# Exploring mutations in a minibinder for a Corynebacterium DUF3558 protein

The target is a DUF3558 domain-containing protein from Corynebacterium.

Target sequence: MKRTVALVALLPLAACAPSQDLQEHLLHDAPFTLADVARESTGKTVDRAYAWCPYHDASQAAALGFNEQDFFSINRNPSAWETRTGIGLIFTDGSSSVEWFEPEEINACGNGIESGTELDPGAELRTHVEKVGYSGSSSGIDQREVRVLER

Starting binder sequence: MKKKTDTLYRVFFESEEDRKEFIERQKKHLEVVDIYKDEDGKYVVEYYQYEGIKPYFELVELEENKYLLRNGGKNYPLEIV

This is the structural model for those sequences.
């Protein structure tokens, strides 16, 4: 196993790969901006930002400038397409990314946010914890806590 | 044959189009048992949920047996019958 330790030690270099680390910020009470997080994590400047919600339309995403790769894991998994929310960024260099969240942890679509809703990259974003019910149990409604993106 | 739970839900929509979309998207999760327009002009669906299949619903409690159903950025009043 001597060789694999050296490859694992290179993981910090892979952290320079394009990605948004929005989940870290969304799981805490401190406010942030999408622009600041994206610059810190990728070095890129955000041009536009959008919410992506369950049942999204792939043609809408393409029309807004997202790549098929941004939706790959969601479109291959019907359960994810029906449940996950995400935040997508279009960068000034024309590249794009979407960070997808676990539905039990983060709801980026909350009240009144639909797929393709534009977010202001310079605006202060916050989440709050909500107690919500889940109705999939034969015994009624199971309660859980979820972080909901404030508009 | 899927089993349904014992709880009857009632959901209210402002438009017939919203009700139709909800039914179409949720038909594999729900057994719809009644569709009507109430005295206040709201479009109503009554349904039982199937066991073991989990739609994207968050139920925000407003008061006893009354909720806000949250689904993909849409919000609808919901009651337990």
């Amino acid at each position: 196993m001597k060789r694999t330790v050296a490859l694992v030690a290179l993981l910090p270099l892979a952290a320079c790969a394009p990605s948004q680390d929005l989940q870290e910020h969304l799981l805490h009470d401190a406010p942030f901006t999408l622009a600041d997080v994206a610059r810190e994590s990728t070095g890129k400047t955000v041009d536009r930002a959008y919410a992506w919600c369950p049942y999204h339309d792939a043609s809408q995403a393409a029309a807004l400038g997202f790549n098929e790769q941004d939706f790959f894991s969601i479109n291959r998994n019907p359960s994810a397409w029906e449940t996950r929310t995400g935040i997508g960024l279009i960068f000034t260099d024309g590249s794009s990314s979407v960070e997808w969240f676990e539905p039990e942890e983060i709801n980026a679509c909350g009240n009144g946010i639909e797929s393709g809703t534009e977010l202001d990259p310079g605006a202060e974003l916050r989440t709050h914890v909500e107690k919500v019910g889940y109705s999939g149990s034969s015994s009624g409604i199971d309660q859980r806590e979820v972080r909901v993106l404030e508009r | 044959m899927k089993k349904k739970t014992d709880t009857l839900y009632r959901v209210f929509f402002e438009s017939e189009e919203d009700r139709k979309e909800f039914i179409e998207r949720q038909k594999k999760h729900l057994e719809v048992v009644d569709i009507y327009k109430d005295e206040d002009g709201k479009y109503v669906v009554e349904y039982y949920q199937y066991e073991g299949i989990k739609p994207y619903f968050e139920l925000v409690e407003l008061e006893e047996n009354k909720y806000l159903l949250r689904n993909g950025g849409k919000n609808y009043p919901l009651e337990i019958v």

All structures and binding outcomes here come from computation, not from experimental measurement.

## Arg25Glu, Glu58Gln and Lys74Arg

Binder Arg25 rests against target Tyr55, Glu58 hydrogen-bonds to target Asn107 and touches Val132, and Lys74 forms a salt bridge with target Glu114. What do these mutations do?

Prediction: Computed binding holds about level, and the starting design remains the running best. The binder shifts, with Gln58 bonding to target Tyr134 and the Pro103 backbone while Arg74 leaves target Glu114. Gains and losses may cancel.

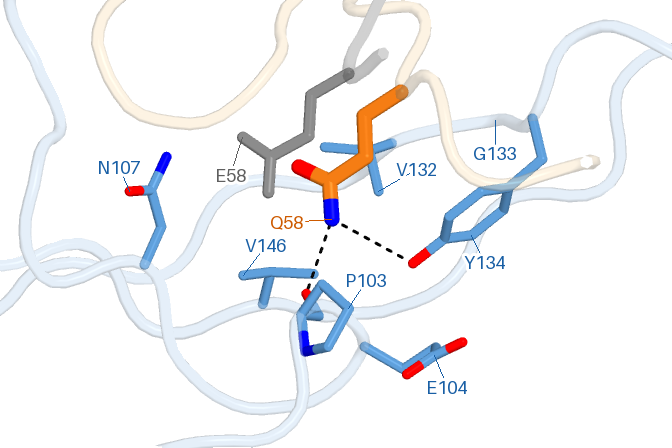
Glu58Gln near target Pro103, Asn107 and Tyr134, with the old side chain gray, the new one orange and target residues blue. Here and below, any dashes link polar atoms that lie close in one sampled model; the text goes by what most predictions agree on, which may be fewer bonds.

## Tyr9Leu, Gln49Leu and Asn75Ser

Binder strand residue Gln49 hydrogen-bonds to the side chain and backbone of target Ser135, while Tyr9 and Asn75 only graze the target. How does this candidate fare?

Prediction: Predicted affinity falls. Leu49 still touches target Ser135, but its hydrocarbon side chain cannot form hydrogen bonds, a plausible cost. The other two positions also lose their faint contacts.

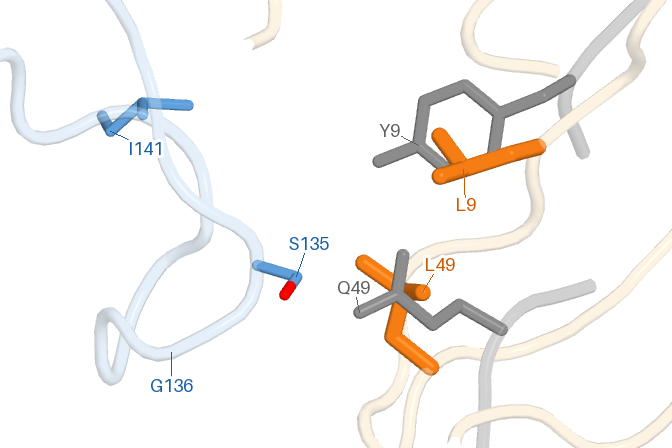
Gln49Leu and Tyr9Leu with target Ser135, Gly136 and Ile141.

## Arg25Glu and Tyr56Gln

Binder loop residue Tyr56 lies against target Pro54, Thr83 and Pro103 and bonds to Asn107. In the binder's helix, Arg25 touches target Tyr55. What follows from replacing both?

Prediction: Computed binding goes down sharply. No reliable bound arrangement emerges, so there are no new contacts to explain the result.

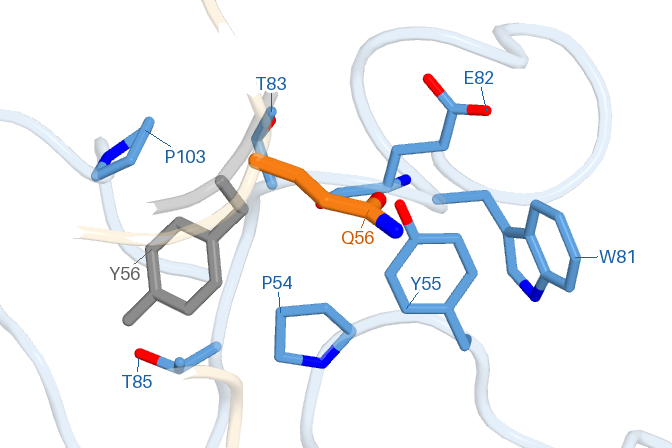
Tyr56Gln laid onto the earlier design's pose, near target Pro54, Thr83 and Pro103.

## Thr7Phe, Ser15Thr and Glu58Gln

Binder loop residues Thr7 and Ser15 have no lasting target contact, whereas Glu58 meets target Asn107 and Val132. Which way does this combination go?

Prediction: It is expected to reduce affinity. Gln58 again bonds to target Tyr134 and the Pro103 backbone, Phe7 skims the target loop around Ser138, and Thr15 stays clear. These contacts do not explain the decline.

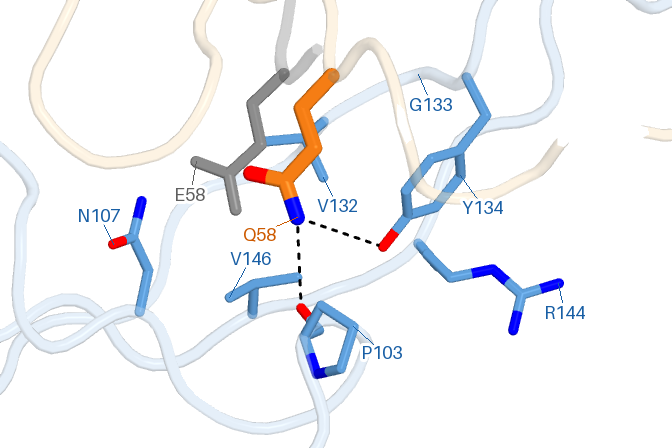
Glu58Gln among target Pro103, Asn107, Val132 and Tyr134.

## Arg25Glu, Tyr56Gln and Glu58Gln

Binder Arg25 touches target Tyr55, Tyr56 covers target Pro54, Thr83 and Pro103, and both Tyr56 and Glu58 bond to target Asn107. What happens when all three change?

Prediction: Predicted affinity rises, and this candidate becomes the running best. Glu25 stays against target Tyr55 and bonds to it through its backbone, while Gln56 touches only target Thr83. Gln58 fits against target Val132 and Tyr134, bonding to Tyr134 and the Pro103 backbone.

Only Glu58Gln separates this candidate from the poorly performing double mutant, so it makes the difference in this setting. Glutamine can donate a hydrogen bond to a backbone carbonyl, which charged glutamate cannot. That probably helps, although the same bond brings no net gain in the earlier combinations.

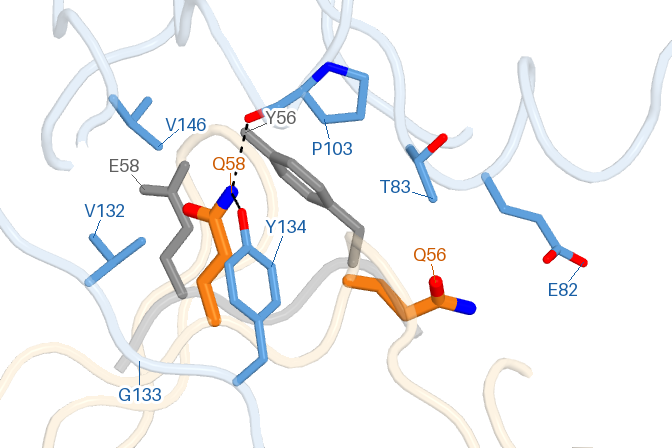
Glu58Gln and Tyr56Gln with target Thr83, Pro103, Val132 and Tyr134.

## Gln26Leu, Asp34Asn and Glu61Pro

Binder helix residue Gln26 hydrogen-bonds to target Tyr55. On the binder's strands, Asp34 has no stable target partner and Glu61 brushes target Gln143. What is the expected effect?

Prediction: Predicted affinity falls steeply, and the binder cannot be placed with confidence. Leucine cannot keep glutamine's side-chain hydrogen bonding, and proline may distort the strand. Either could contribute.

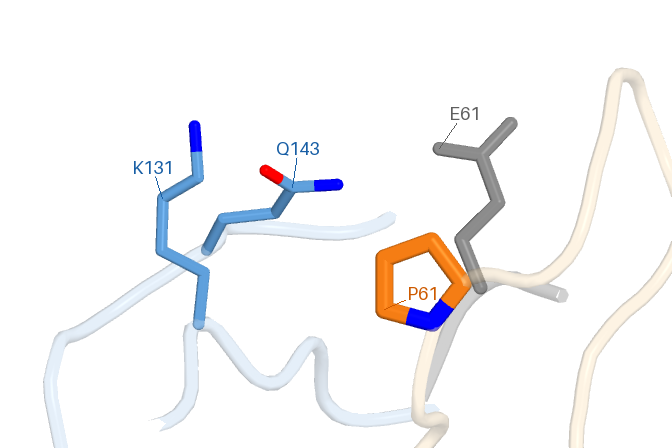
Glu61Pro beside target Lys131 and Gln143.

## Glu25Gly and Phe57Tyr

Binder Glu25 contacts target Tyr55, and loop residue Phe57 pairs its backbone with that of target Ser135. How does computed binding respond?

Prediction: It goes down a long way, leaving the docking uncertain. Glycine may loosen the helix, or the added hydroxyl may disturb the loop, but this pair cannot distinguish those possibilities.

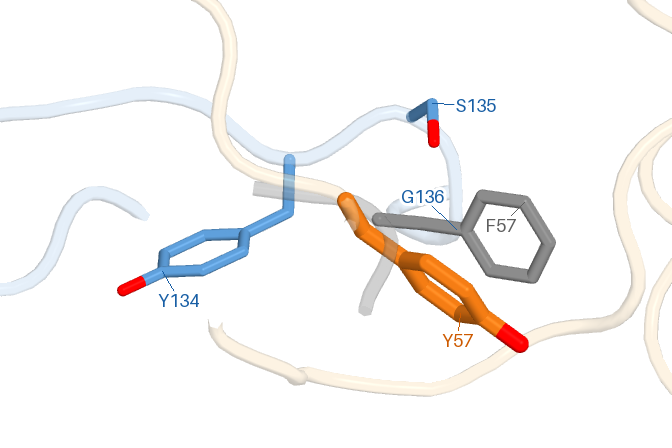
Phe57Tyr alongside target Tyr134, Ser135 and Gly136.

## Glu21Arg and Asn75Val

Binder helix residue Glu21 makes no persistent target contact, and strand residue Asn75 just reaches target Gly112. What comes of mutating them?

Prediction: The pair is expected to reduce affinity greatly, and no dependable complex emerges. The sparse original contacts offer no explanation, though an effect on the binder's own shape is possible.

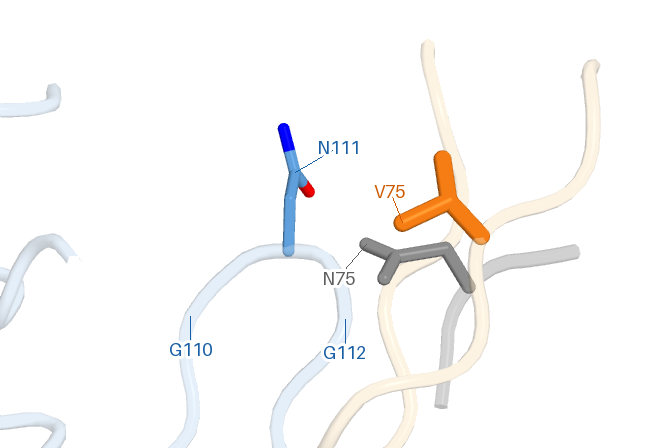
Asn75Val near target Gly110, Asn111 and Gly112.

## Tyr9Lys and Leu59Ile

Binder Tyr9 touches target Ser135 and bonds to the Gly136 backbone. Binder Leu59 pairs backbones with target Gly133 and rests against Ser135 and Ile141. How do these strand mutations fare?

Prediction: Computed binding goes down heavily, with no trustworthy placement. Lysine trades a ring for a charge, and isoleucine branches closer to the backbone. Either might upset the fit along this target segment.

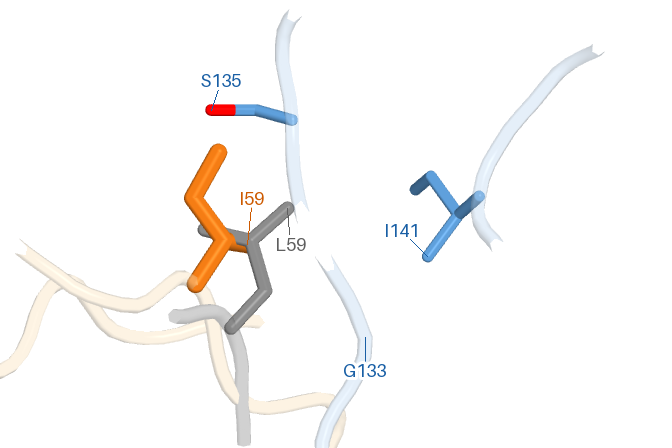
Leu59Ile laid onto the earlier design's pose, with target Gly133, Ser135 and Ile141.

## His29Arg, Gln49Glu and Lys74Arg

Binder His29 grazes target Glu82, Gln49 hydrogen-bonds to target Ser135 and Gly136, and Lys74 now lacks a steady partner. Where does this set take the design?

Prediction: Predicted affinity falls. Arg29 still only grazes target Glu82, Arg74 reaches target Tyr55, and Glu49 loses the bond to the target's Ser135 backbone. Removing the amide's hydrogen-bond donor may matter, although bonds also disappear elsewhere.

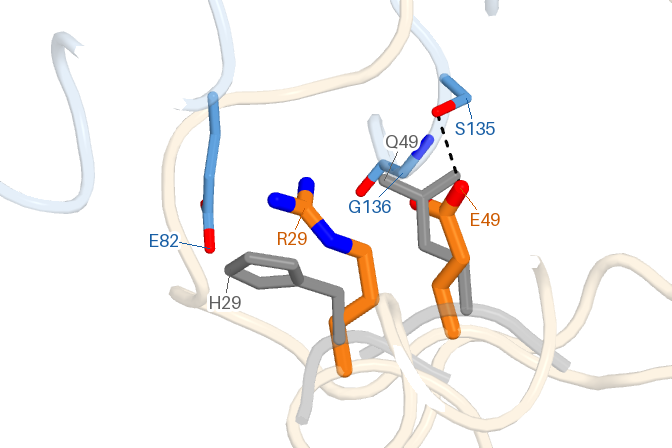
Gln49Glu and His29Arg with target Glu82, Ser135 and Gly136.

## Asp18Lys and Lys74Arg

Neither binder helix residue Asp18 nor strand residue Lys74 consistently touches the target in the running best. What does changing both do?

Prediction: Computed binding goes up, and both mutations join the running best. Arg74 settles against target Tyr55, Lys18 stays off the interface, and binder Glu25 loses its backbone bond to that tyrosine.

Arginine's flat, charged end suits an aromatic ring and may help here. However, Lys74Arg also appears in candidates that do not improve, and the charge reversal at position 18 could contribute, so neither mutation earns sole credit.

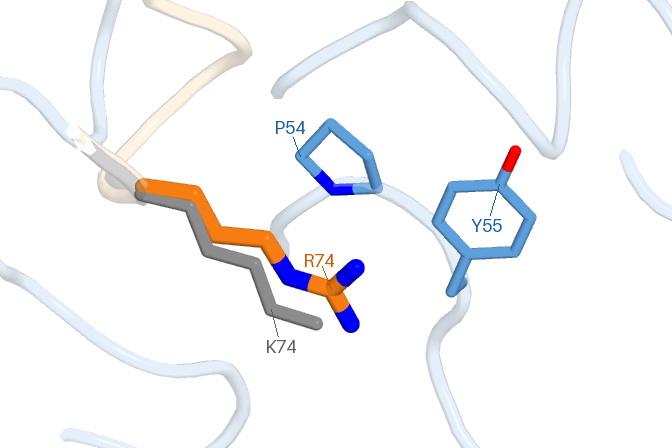
Lys74Arg beside target Pro54 and Tyr55.

## Thr5Ser, Gln49Leu and Asn71Tyr

Binder Thr5 touches target Gly136, Gln49 bonds to target Ser135 and Gly136, and Asn71 meets target Pro54 and bonds to the Glu82 backbone. What results from these replacements?

Prediction: Predicted affinity falls markedly, and the bound geometry is unresolved. Loss of the amides at positions 49 and 71 is a plausible cause, since both engage the target's backbone.

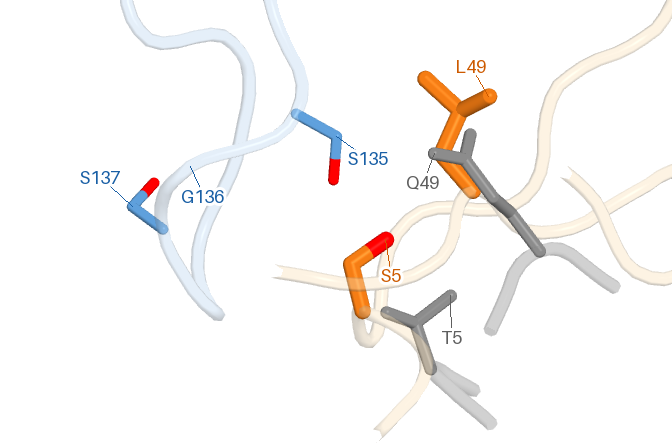
Gln49Leu and Thr5Ser near target Ser135, Gly136 and Ser137.

## Gln26Tyr and Gln56Tyr

Binder Gln26 hydrogen-bonds to target Tyr55, and Gln56 lies against target Thr83. How do tyrosines perform here?

Prediction: Together they are expected to reduce affinity. Tyr26 touches target Tyr55 without the hydrogen bond, and Tyr56 scarcely reaches target Thr83. Binder Gly52 and Ile53 also lose contacts, suggesting that the rings disturb the loop's fit. Restoring Tyr56 does not restore its original contacts.

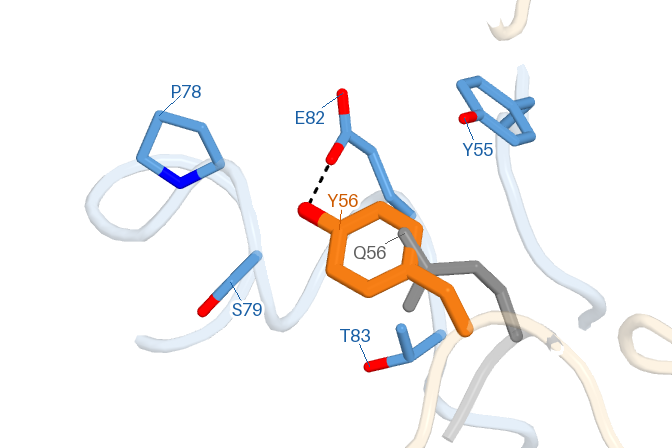
Gln56Tyr with target Tyr55, Glu82 and Thr83.

## Lys28Asn, Phe57Ile and Gln58Ile

Binder Lys28 forms a salt bridge with target Glu82, Phe57 pairs backbones with target Ser135, and Gln58 bonds to target Pro103 and Tyr134. What is predicted for this candidate?

Prediction: Computed binding goes down substantially. Asn28 disengages, Ile57 simply touches target Ser135, and Ile58 keeps only target Val132. Nonpolar contact probably cannot make up for the lost charge pair and hydrogen bonds.

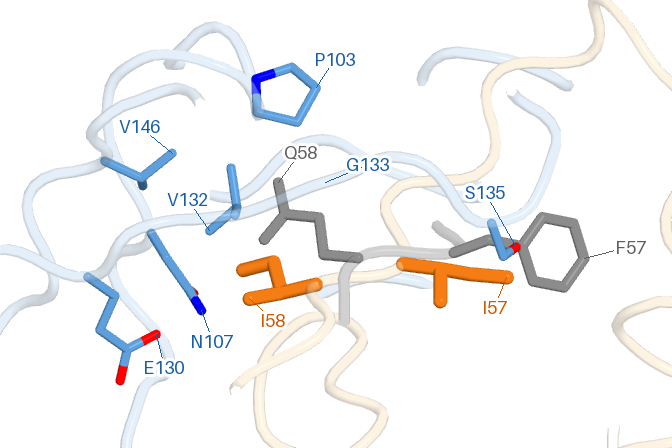
Gln58Ile and Phe57Ile among target Pro103, Val132 and Ser135.

## Glu25Arg, Gln58Lys and Arg70Lys

Binder Glu25 touches target Tyr55, Gln58 meets target Pro103, Val132 and Tyr134, and Arg70 forms a salt bridge with target Glu130. How does this trio compare with the running best?

Prediction: Predicted affinity falls far below it, without a convincing binding position. Lysine's charge may fit poorly in the partly nonpolar site around binder position 58, though the other mutations could share responsibility.

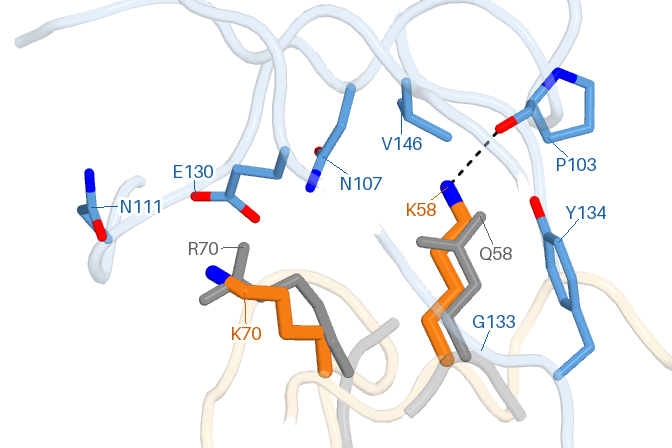
Gln58Lys and Arg70Lys with target Pro103, Glu130 and Tyr134.

## Gln49Met and Lys54Ala

Binder Gln49 both touches and hydrogen-bonds to target Ser135 and Gly136, while loop residue Lys54 skims target Tyr134. What do methionine and alanine bring?

Prediction: Computed binding goes down. Met49 keeps the packing but loses the hydrogen bonds, and Ala54 remains marginal. This suggests that a similar size is not enough at position 49.

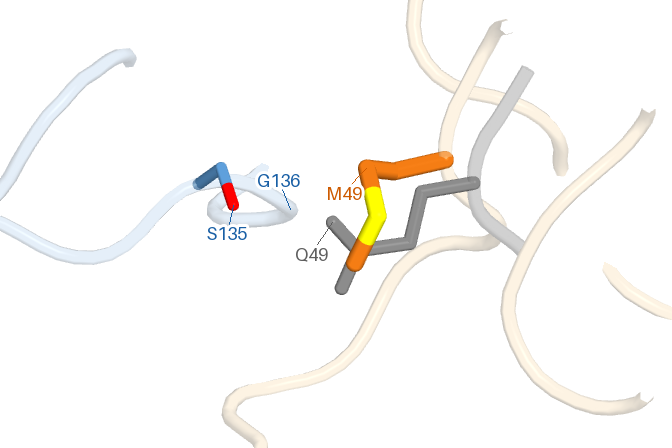
Gln49Met beside target Ser135 and Gly136.

## Glu25Arg and Phe57Tyr

Binder Glu25 rests on target Tyr55, and Phe57 shares a backbone hydrogen bond with target Ser135. What effect should this pair have?

Prediction: It is expected to reduce affinity. Arg25 still touches target Tyr55, but Tyr57 only brushes target Gly133 and Tyr134. Binder Gln26, Gln49 and Gly52 lose hydrogen bonds, apparently outweighing gains such as a salt bridge from binder Lys54 to target Glu104.

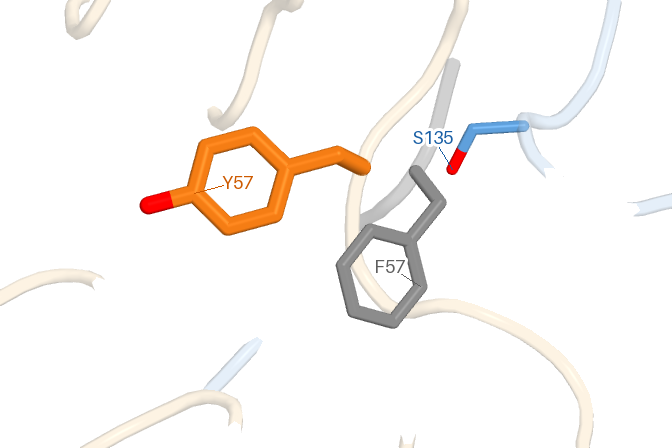
Phe57Tyr near target Ser135.

## Tyr9Gln, Ile53His and Gln56His

Binder Tyr9 touches target Ser135, loop residue Ile53 lies against target Tyr134 and Ser137, and Gln56 meets target Thr83. How does the design respond?

Prediction: Predicted affinity is essentially unchanged, so the running best stays. Binder Gln9, His53 and His56 hydrogen-bond to target Ser135, Glu104 and Glu82, respectively. These gains may balance the loss of some packing and of binder Phe57's backbone bond.

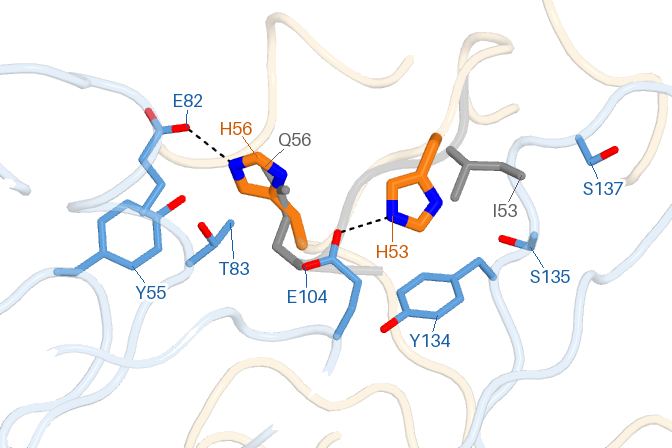
Ile53His and Gln56His with target Glu82, Thr83, Glu104 and Tyr134.

## Phe57Tyr and Arg74Tyr

Binder Phe57 pairs backbones with target Ser135, and Arg74 lies against target Tyr55. What happens with tyrosine at both positions?

Prediction: Computed binding goes down sharply. Tyr57 loses the backbone pairing, and Tyr74 leaves target Tyr55 to bond with Glu114. Binder Gln49 and Asn71 also lose bonds to the target's backbone, so the cost is probably spread across the interface.

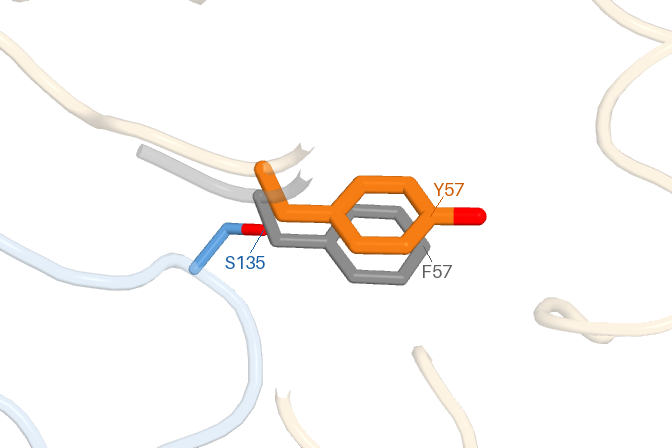
Phe57Tyr with target Ser135.

## The final design and what this target wants

The best design overall carries Arg25Glu, Tyr56Gln and Glu58Gln, followed by Asp18Lys and Lys74Arg. Together they are expected to enhance affinity greatly over the starting binder.

Final binder sequence: MKKKTDTLYRVFFESEEKRKEFIEEQKKHLEVVDIYKDEDGKYVVEYYQYEGIKPQFQLVELEENKYLLRNGGRNYPLEIV

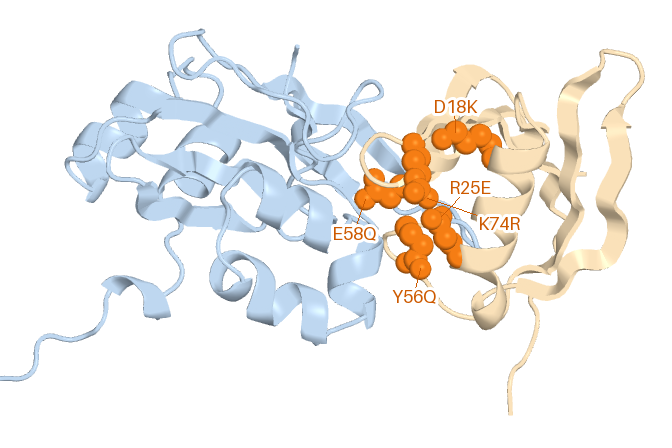
The final complex, with the target pale blue, the binder pale orange and side chains that differ from the start as orange spheres.

The predictions favor a binder that hydrogen-bonds to the target's exposed backbone. Binder Gly52, Phe57 and Leu59 pair backbones with target Gly136, Ser135 and Gly133, respectively, and binder Gly73 does so with target Cys109 and Gly112. Amide side chains extend this pattern: binder Gln49 reaches target Ser135 and Gly136, Asn71 reaches target Glu82, and Gln58 reaches target Pro103 while fitting against Val132 and Tyr134. Gln58 has the most direct support, specifically alongside binder Glu25 and Gln56.

Around target Tyr55, the favored design supplies packing from Glu25 and Arg74 and a hydrogen bond from Gln26. Its positive Lys28 and Arg70 pair with target Glu82 and Glu130. Binder positions 9, 53 and 56 appear more adaptable, accepting a set of polar replacements that find new partners.

The predictions argue against nonpolar or acidic residues at binder position 49, tyrosine or isoleucine at 57, and isoleucine or lysine at 58. They also suggest caution with glycine in the helix and proline in a strand. Each of these warnings comes from combined mutations, so the best supported are those that recur: keep glutamine at 49 and phenylalanine at 57.